Client: The target is the NTF2 domain of human nuclear RNA export factor 3: LVLQFLQQYYLIYDSGDRQGLLSAYHDEACFSLSIPFNPEDSAPSSFCKFFKDSRNIKILKDPYLRGELLKHTKLDIVDSLSALPKTQHDLSSFLVDMWYQTEWMLCFSVNGVFKEVEGQSQGSVLAFTRTFIATPGSSSSLCIVNDKLFV

The starting nanobody is: EVQLVESGGGLVQPGGSLRLSCAASGFSISTGFMSWVRQAPGKGLEWIGRIELDGSTNYNPSLKSLVTISRDNSKNTLYLQMNSLRAEDTATYYCARTNPFNFGPPTLDYEYWGQGTTVTVSS

Consultant: All structures and effects on binding here are computed from a model's assessment of the interface, not measured.

Client: Numbering sequentially along each chain, what do the binder swaps G32Y and L53V do?

Consultant: The modelled interaction gets stronger. In CDR1, Y32 reaches target G20, where glycine had no steady contact. In CDR2, V53 touches target Q8 and L11 as well as I12, leucine's only partner. Binder T31 shifts from target D17 to I12, and binder F33 leaves target Q8. Better coverage of this partly hydrophobic helical surface may help, though neither swap can be credited alone. This design becomes the template for further swaps.

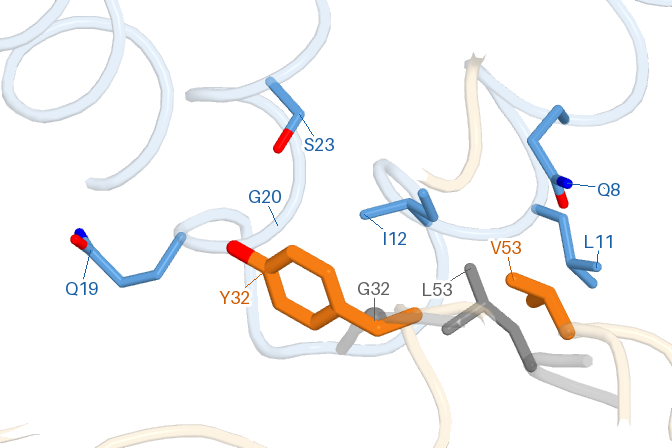
Binder swaps L53V and G32Y near target Q8, L11, I12 and G20, with old side chains gray, new ones orange and target residues blue. The close-ups each come from a single predicted structure, whose polar contacts are dashed; some don't hold up in repeat predictions, and the text doesn't count them.

Client: What about F33T, V53Q, F103S and G104H together?

Consultant: They are expected to reduce affinity, so the template stays. In CDR3, F103 lies against target L1, Q4, F5, Q8 and S140, whereas serine offers only a hydrogen bond to the S140 backbone. Binder Q53 hydrogen-bonds to target Q8 but gives up I12, and binder T33 and H104 make little contact. Lost aromatic packing is a plausible cause, though it isn't isolated.

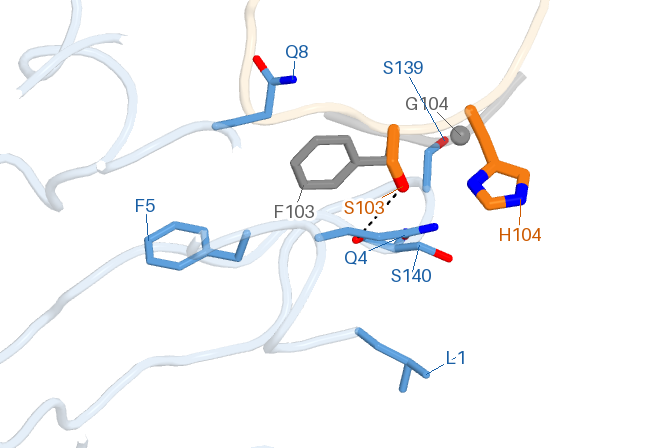
Binder swaps F103S and G104H beside target L1, Q4, F5, Q8, S139 and S140.

Client: And S28R, F101I, F103S and G104Q?

Consultant: That design is predicted to destabilize the complex greatly and is dropped. The binder can't be placed reliably, so its new contacts are unknown. In the template, F101 nestles among target F5, Q8, Y9, I12, L21, S23 and A24. Removing that ring along with binder F103's probably strips out the interface's hydrophobic core.

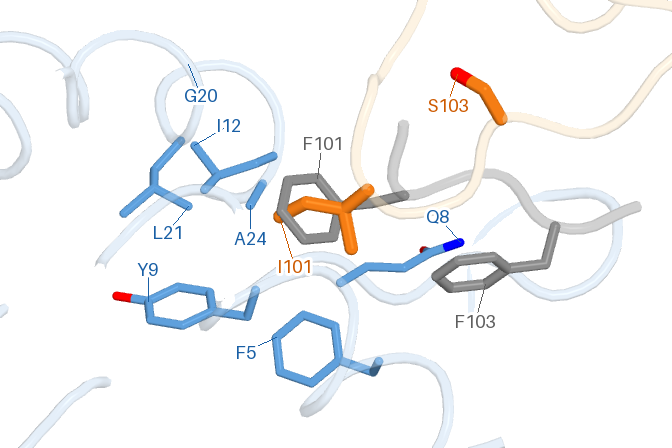
Binder swaps F101I and F103S with target F5, Q8, Y9, I12, L21 and A24.

Client: How does V53W fare alone?

Consultant: It is predicted to be harmless, without a gain. Tryptophan keeps valine's contacts with target Q8 and L11 and trades I12 for Q7. Binder Y32 meanwhile moves from target G20 to I12, so the interface seems to accommodate the ring by rearranging. The template keeps valine.

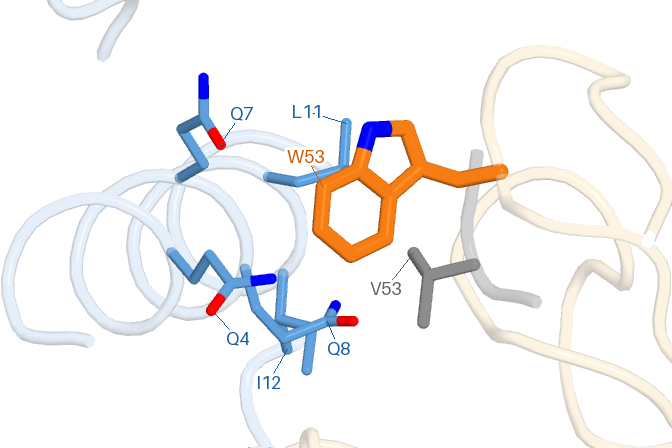
Binder swap V53W near target Q7, Q8, L11 and I12.

Client: What happens with N99H?

Consultant: The modelled interaction stays about the same, and N99 remains. This CDR3 asparagine only grazes target S23, and histidine finds no lasting partner. Elsewhere, gains and losses may cancel: for instance, target Q8 hydrogen-bonds to the binder's backbone at T31 instead of P100.

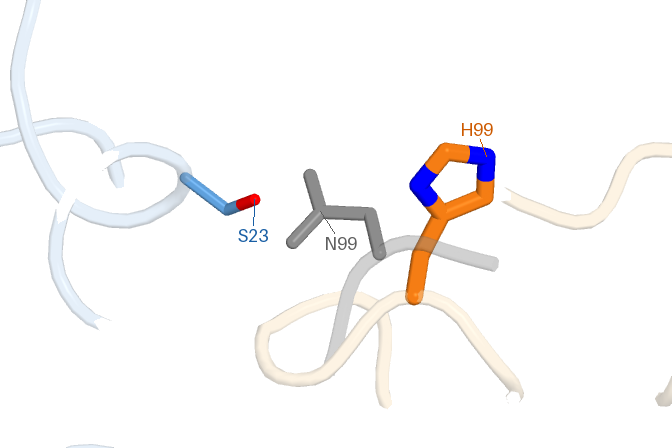
Binder swap N99H beside target S23.

Client: And T98S?

Consultant: This swap is expected to enhance affinity and joins the template. Neither threonine nor serine steadily touches the target here, so the contacts don't explain the gain. Losing a methyl group might help CDR3 settle, but that is conjecture.

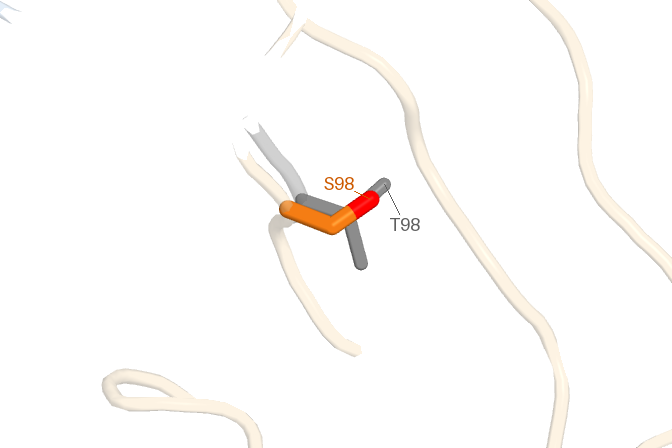
Binder swap T98S, with no target residue close enough to draw.

Client: What does T31V do?

Consultant: Predicted affinity is essentially unchanged. Valine replaces threonine's hydroxyl with a methyl, keeping the contact with target I12 and adding G20. The similar shapes seem interchangeable in this setting, and the template keeps T31.

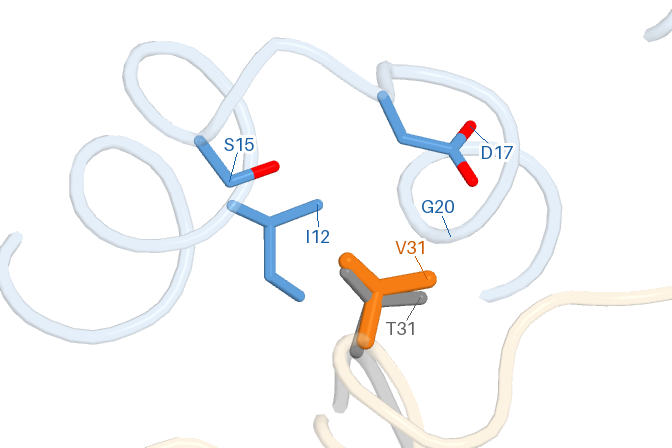
Binder swap T31V near target I12, S15, D17 and G20.

Client: How about T107S?

Consultant: It is predicted to be neutral and isn't adopted. With either small hydroxyl side chain, this CDR3 position has no steady contact with the target.

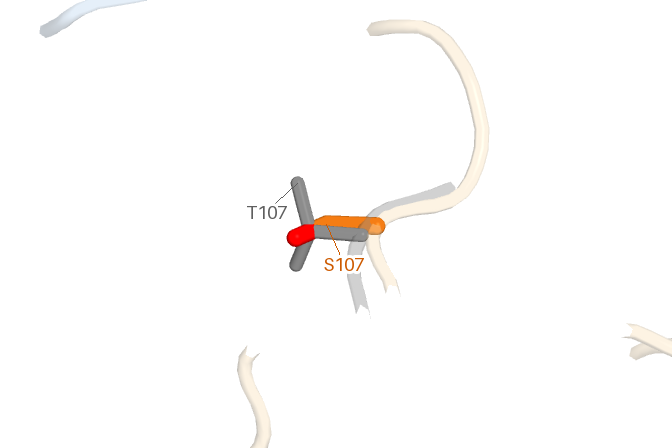
Binder swap T107S, with no target residue within drawing range.

Client: Suppose T31V comes with E52W, G104D and P106R?

Consultant: The combination is predicted to stabilize the complex and becomes the template. V31 rests against target L11 and S15 as well as I12, and its backbone hydrogen-bonds to Q8. Binder W52 and R106 find no steady partners, and D104 only brushes target S140. Elsewhere, binder F101 gains a backbone hydrogen bond with target L142, binder E111 bonds to target S23, and binder Y32 reaches target I12. In exchange, binder V53 leaves target Q8 and I12, and binder P100 loses its bond to Q8. The binder seems to reseat itself, with no single swap clearly responsible.

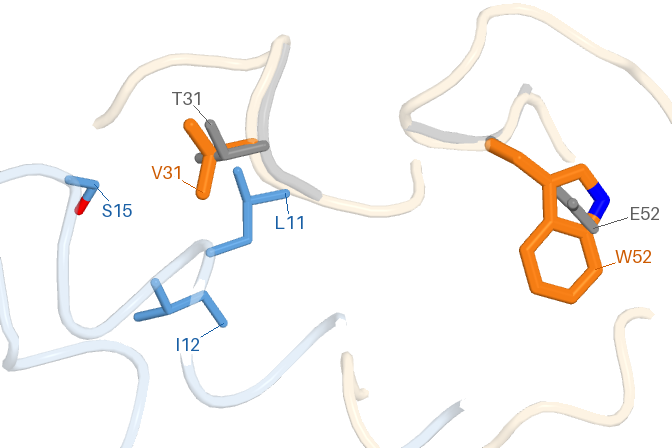
Binder swaps T31V and E52W with target L11, I12 and S15, the old binder laid onto the new pose.

Client: What of V31I, Y32F, S56T and E111D?

Consultant: Together they leave the modelled interaction about as strong, so the template stands. I31 keeps the bond to target Q8 and the contact with L11, but loses I12 and S15. Binder F32 covers target I12 and G20 as tyrosine does, suggesting the hydroxyl is dispensable. Binder D111 still bonds to target S23, and position 56 stays out of contact.

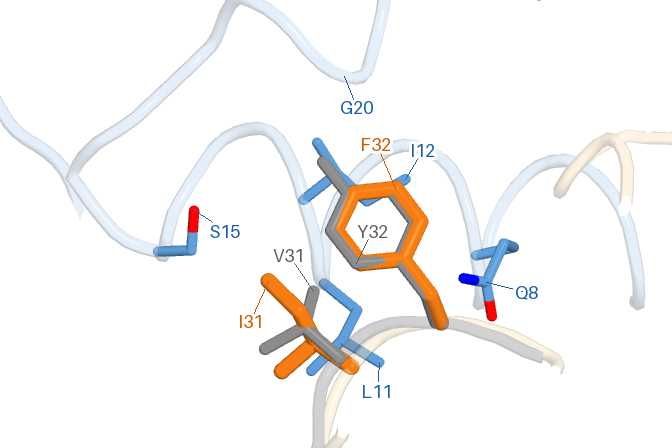
Binder swaps V31I and Y32F near target Q8, L11, I12, S15 and G20.

Client: And V31T, W52E, V53L and N99D?

Consultant: The modelled interaction gets much weaker, and the design is set aside. No dependable pose emerges to show what becomes of V31's hold on target Q8, L11, I12 and S15, or binder V53's on target L11. Three swaps restore starting residues, but in changed surroundings, while N99D adds a charge near target S23. Their effects can't be separated here.

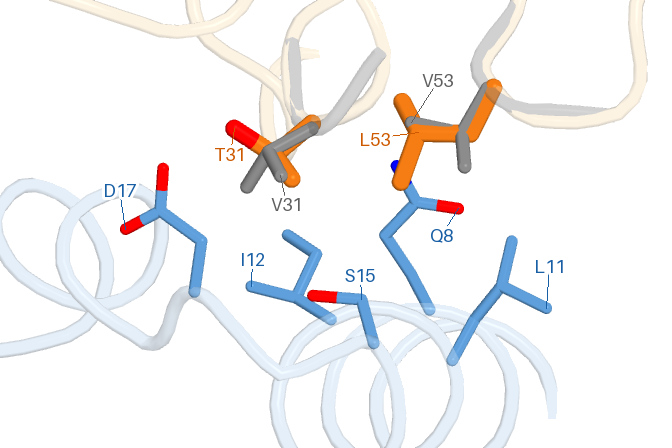
Binder swaps V31T and V53L with target Q8, L11, I12 and S15, the old binder overlaid on the new pose.

Client: What does V53L do by itself?

Consultant: It is predicted to be very harmful, so valine stays. Leucine keeps target L11 and adds Q8, but binder V31 and F101 lose their backbone bonds to target Q8 and L142, and binder Y32 leaves target I12. New bonds from binder Y32 and P100 to target G20 and Q8 apparently don't compensate. Bulk alone is a poor explanation, since an earlier template tolerates tryptophan. Leucine may instead disturb this template's particular seating.

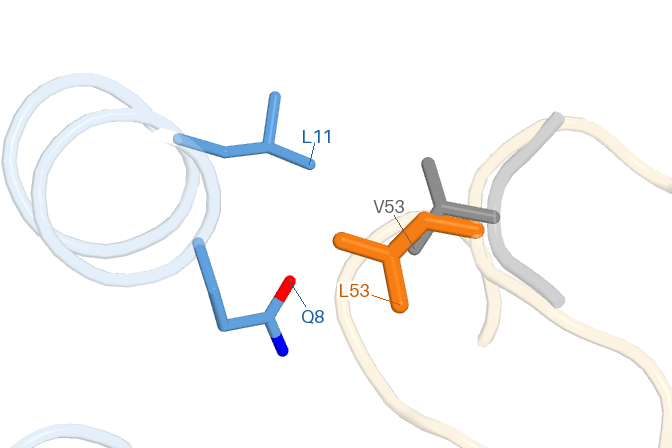
Binder swap V53L beside target Q8 and L11.

Client: How does T107S fare on the current template?

Consultant: Here it is predicted to be helpful, and it is carried forward. Serine just skims target S139, where threonine has no steady contact, which is too little to explain the gain. The same swap is neutral earlier, so its effect may depend on its new binder neighbours, D104 and R106.

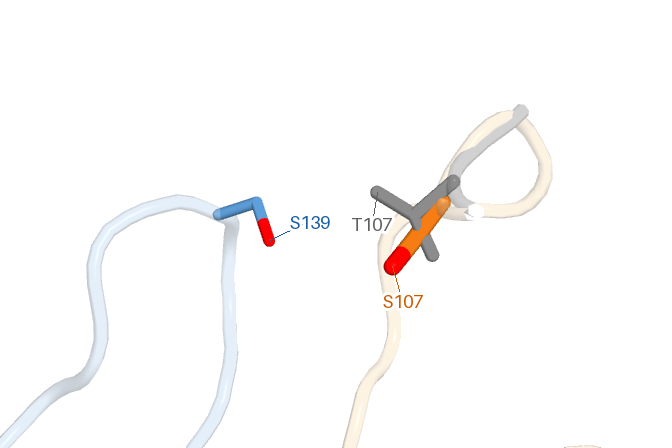
Binder swap T107S near target S139.

Client: What about R97E with F103N?

Consultant: The pair is expected to reduce affinity sharply and isn't kept. The binder's placement becomes uncertain, leaving only the old contacts to reason from. Small, polar asparagine probably can't replace the ring against target L1, Q4, F5 and Q8. However, R97E also reverses a charge near target G20 and may share the blame.

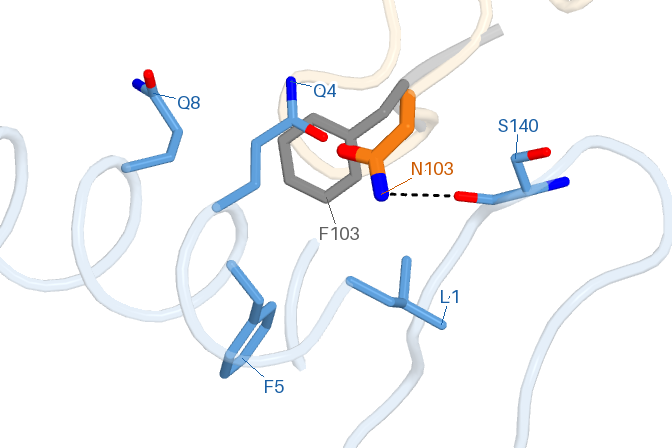
Binder swap F103N with target L1, Q4, F5, Q8 and S140.

Client: And D104G?

Consultant: That reversion is predicted to destabilize the complex, so D104 remains. Aspartate leans on target S139, while glycine makes a backbone hydrogen bond with it. An added bond therefore needn't mean a better design. Glycine's flexibility may make the loop costlier to order, or the side-chain contact may matter more.

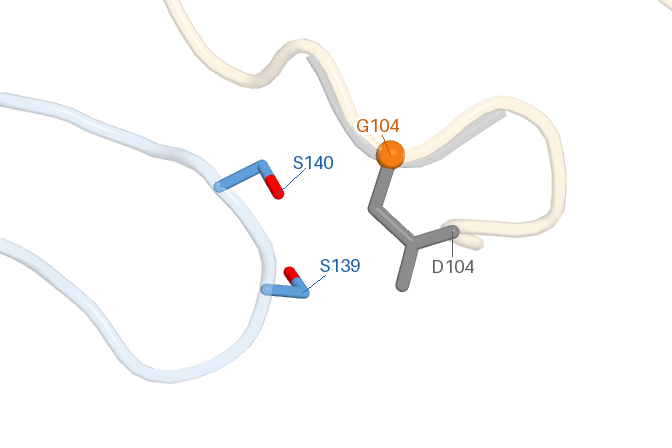
Binder swap D104G beside target S139 and S140.

Client: What does W52E do alone?

Consultant: No real change in affinity is expected, and the template keeps W52. Neither residue steadily touches the target, and binder F33's lost contact with target Q8 has no evident cost. Tryptophan thus looks unnecessary here.

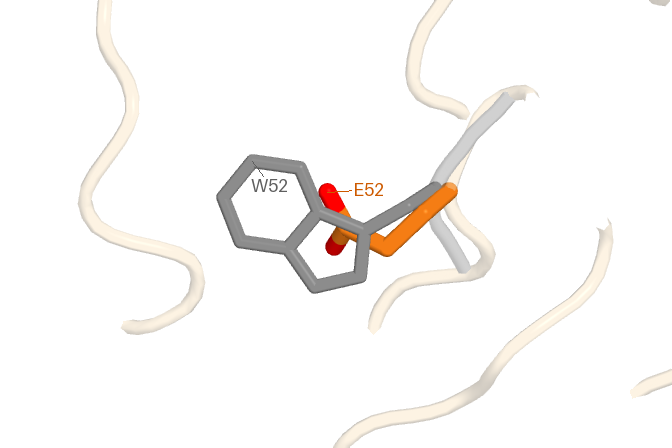
Binder swap W52E, with no target residue near enough to show.

Client: And E111D alone?

Consultant: It is predicted to be harmless but no better, so E111 stays. The shorter carboxylate side chain still hydrogen-bonds to target S23. Binder P100 gains a contact with that serine, while binder F103 loses one with target Q8.

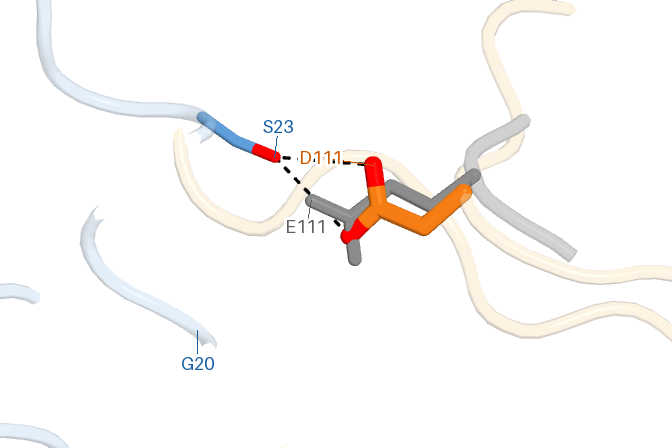
Binder swap E111D near target G20 and S23.

Client: Which design is best overall?

Consultant: The one carrying T31V, G32Y, E52W, L53V, T98S, G104D, P106R and T107S. Its modelled interaction is far stronger than the starting design's, and its interface is confidently predicted. Its sequence is: EVQLVESGGGLVQPGGSLRLSCAASGFSISVYFMSWVRQAPGKGLEWIGRIWVDGSTNYNPSLKSLVTISRDNSKNTLYLQMNSLRAEDTATYYCARSNPFNFDPRSLDYEYWGQGTTVTVSS

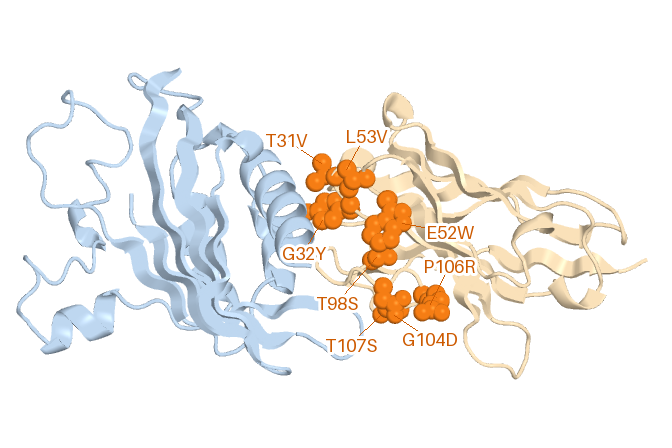
The whole final complex, with the target pale blue, the binder pale orange and side chains that differ from the start as orange spheres.

Client: So what does this target want from a binder?

Consultant: The predictions favor two aromatic anchors in CDR3: F101 among target F5, Y9, I12, L21 and A24, and F103 against target L1, Q4, F5 and Q8. Their backbones also bond to target L142 and S140. In CDR1, they favor a compact branched residue at 31 and an aromatic ring at 32, covering target L11, I12 and G20, with binder V53 alongside. On the polar side, they favor aspartate over glycine at binder 104, next to target S139, and accept either acidic residue at 111 for bonding to target S23. Serines at binder 98 and 107 are predicted to help despite little contact, the latter only in the later template, while position 52 looks permissive.

The predictions argue against leucine at 53 in the final setting, and against smaller or polar replacements for the two phenylalanines, although those replacements only ever appear alongside other swaps.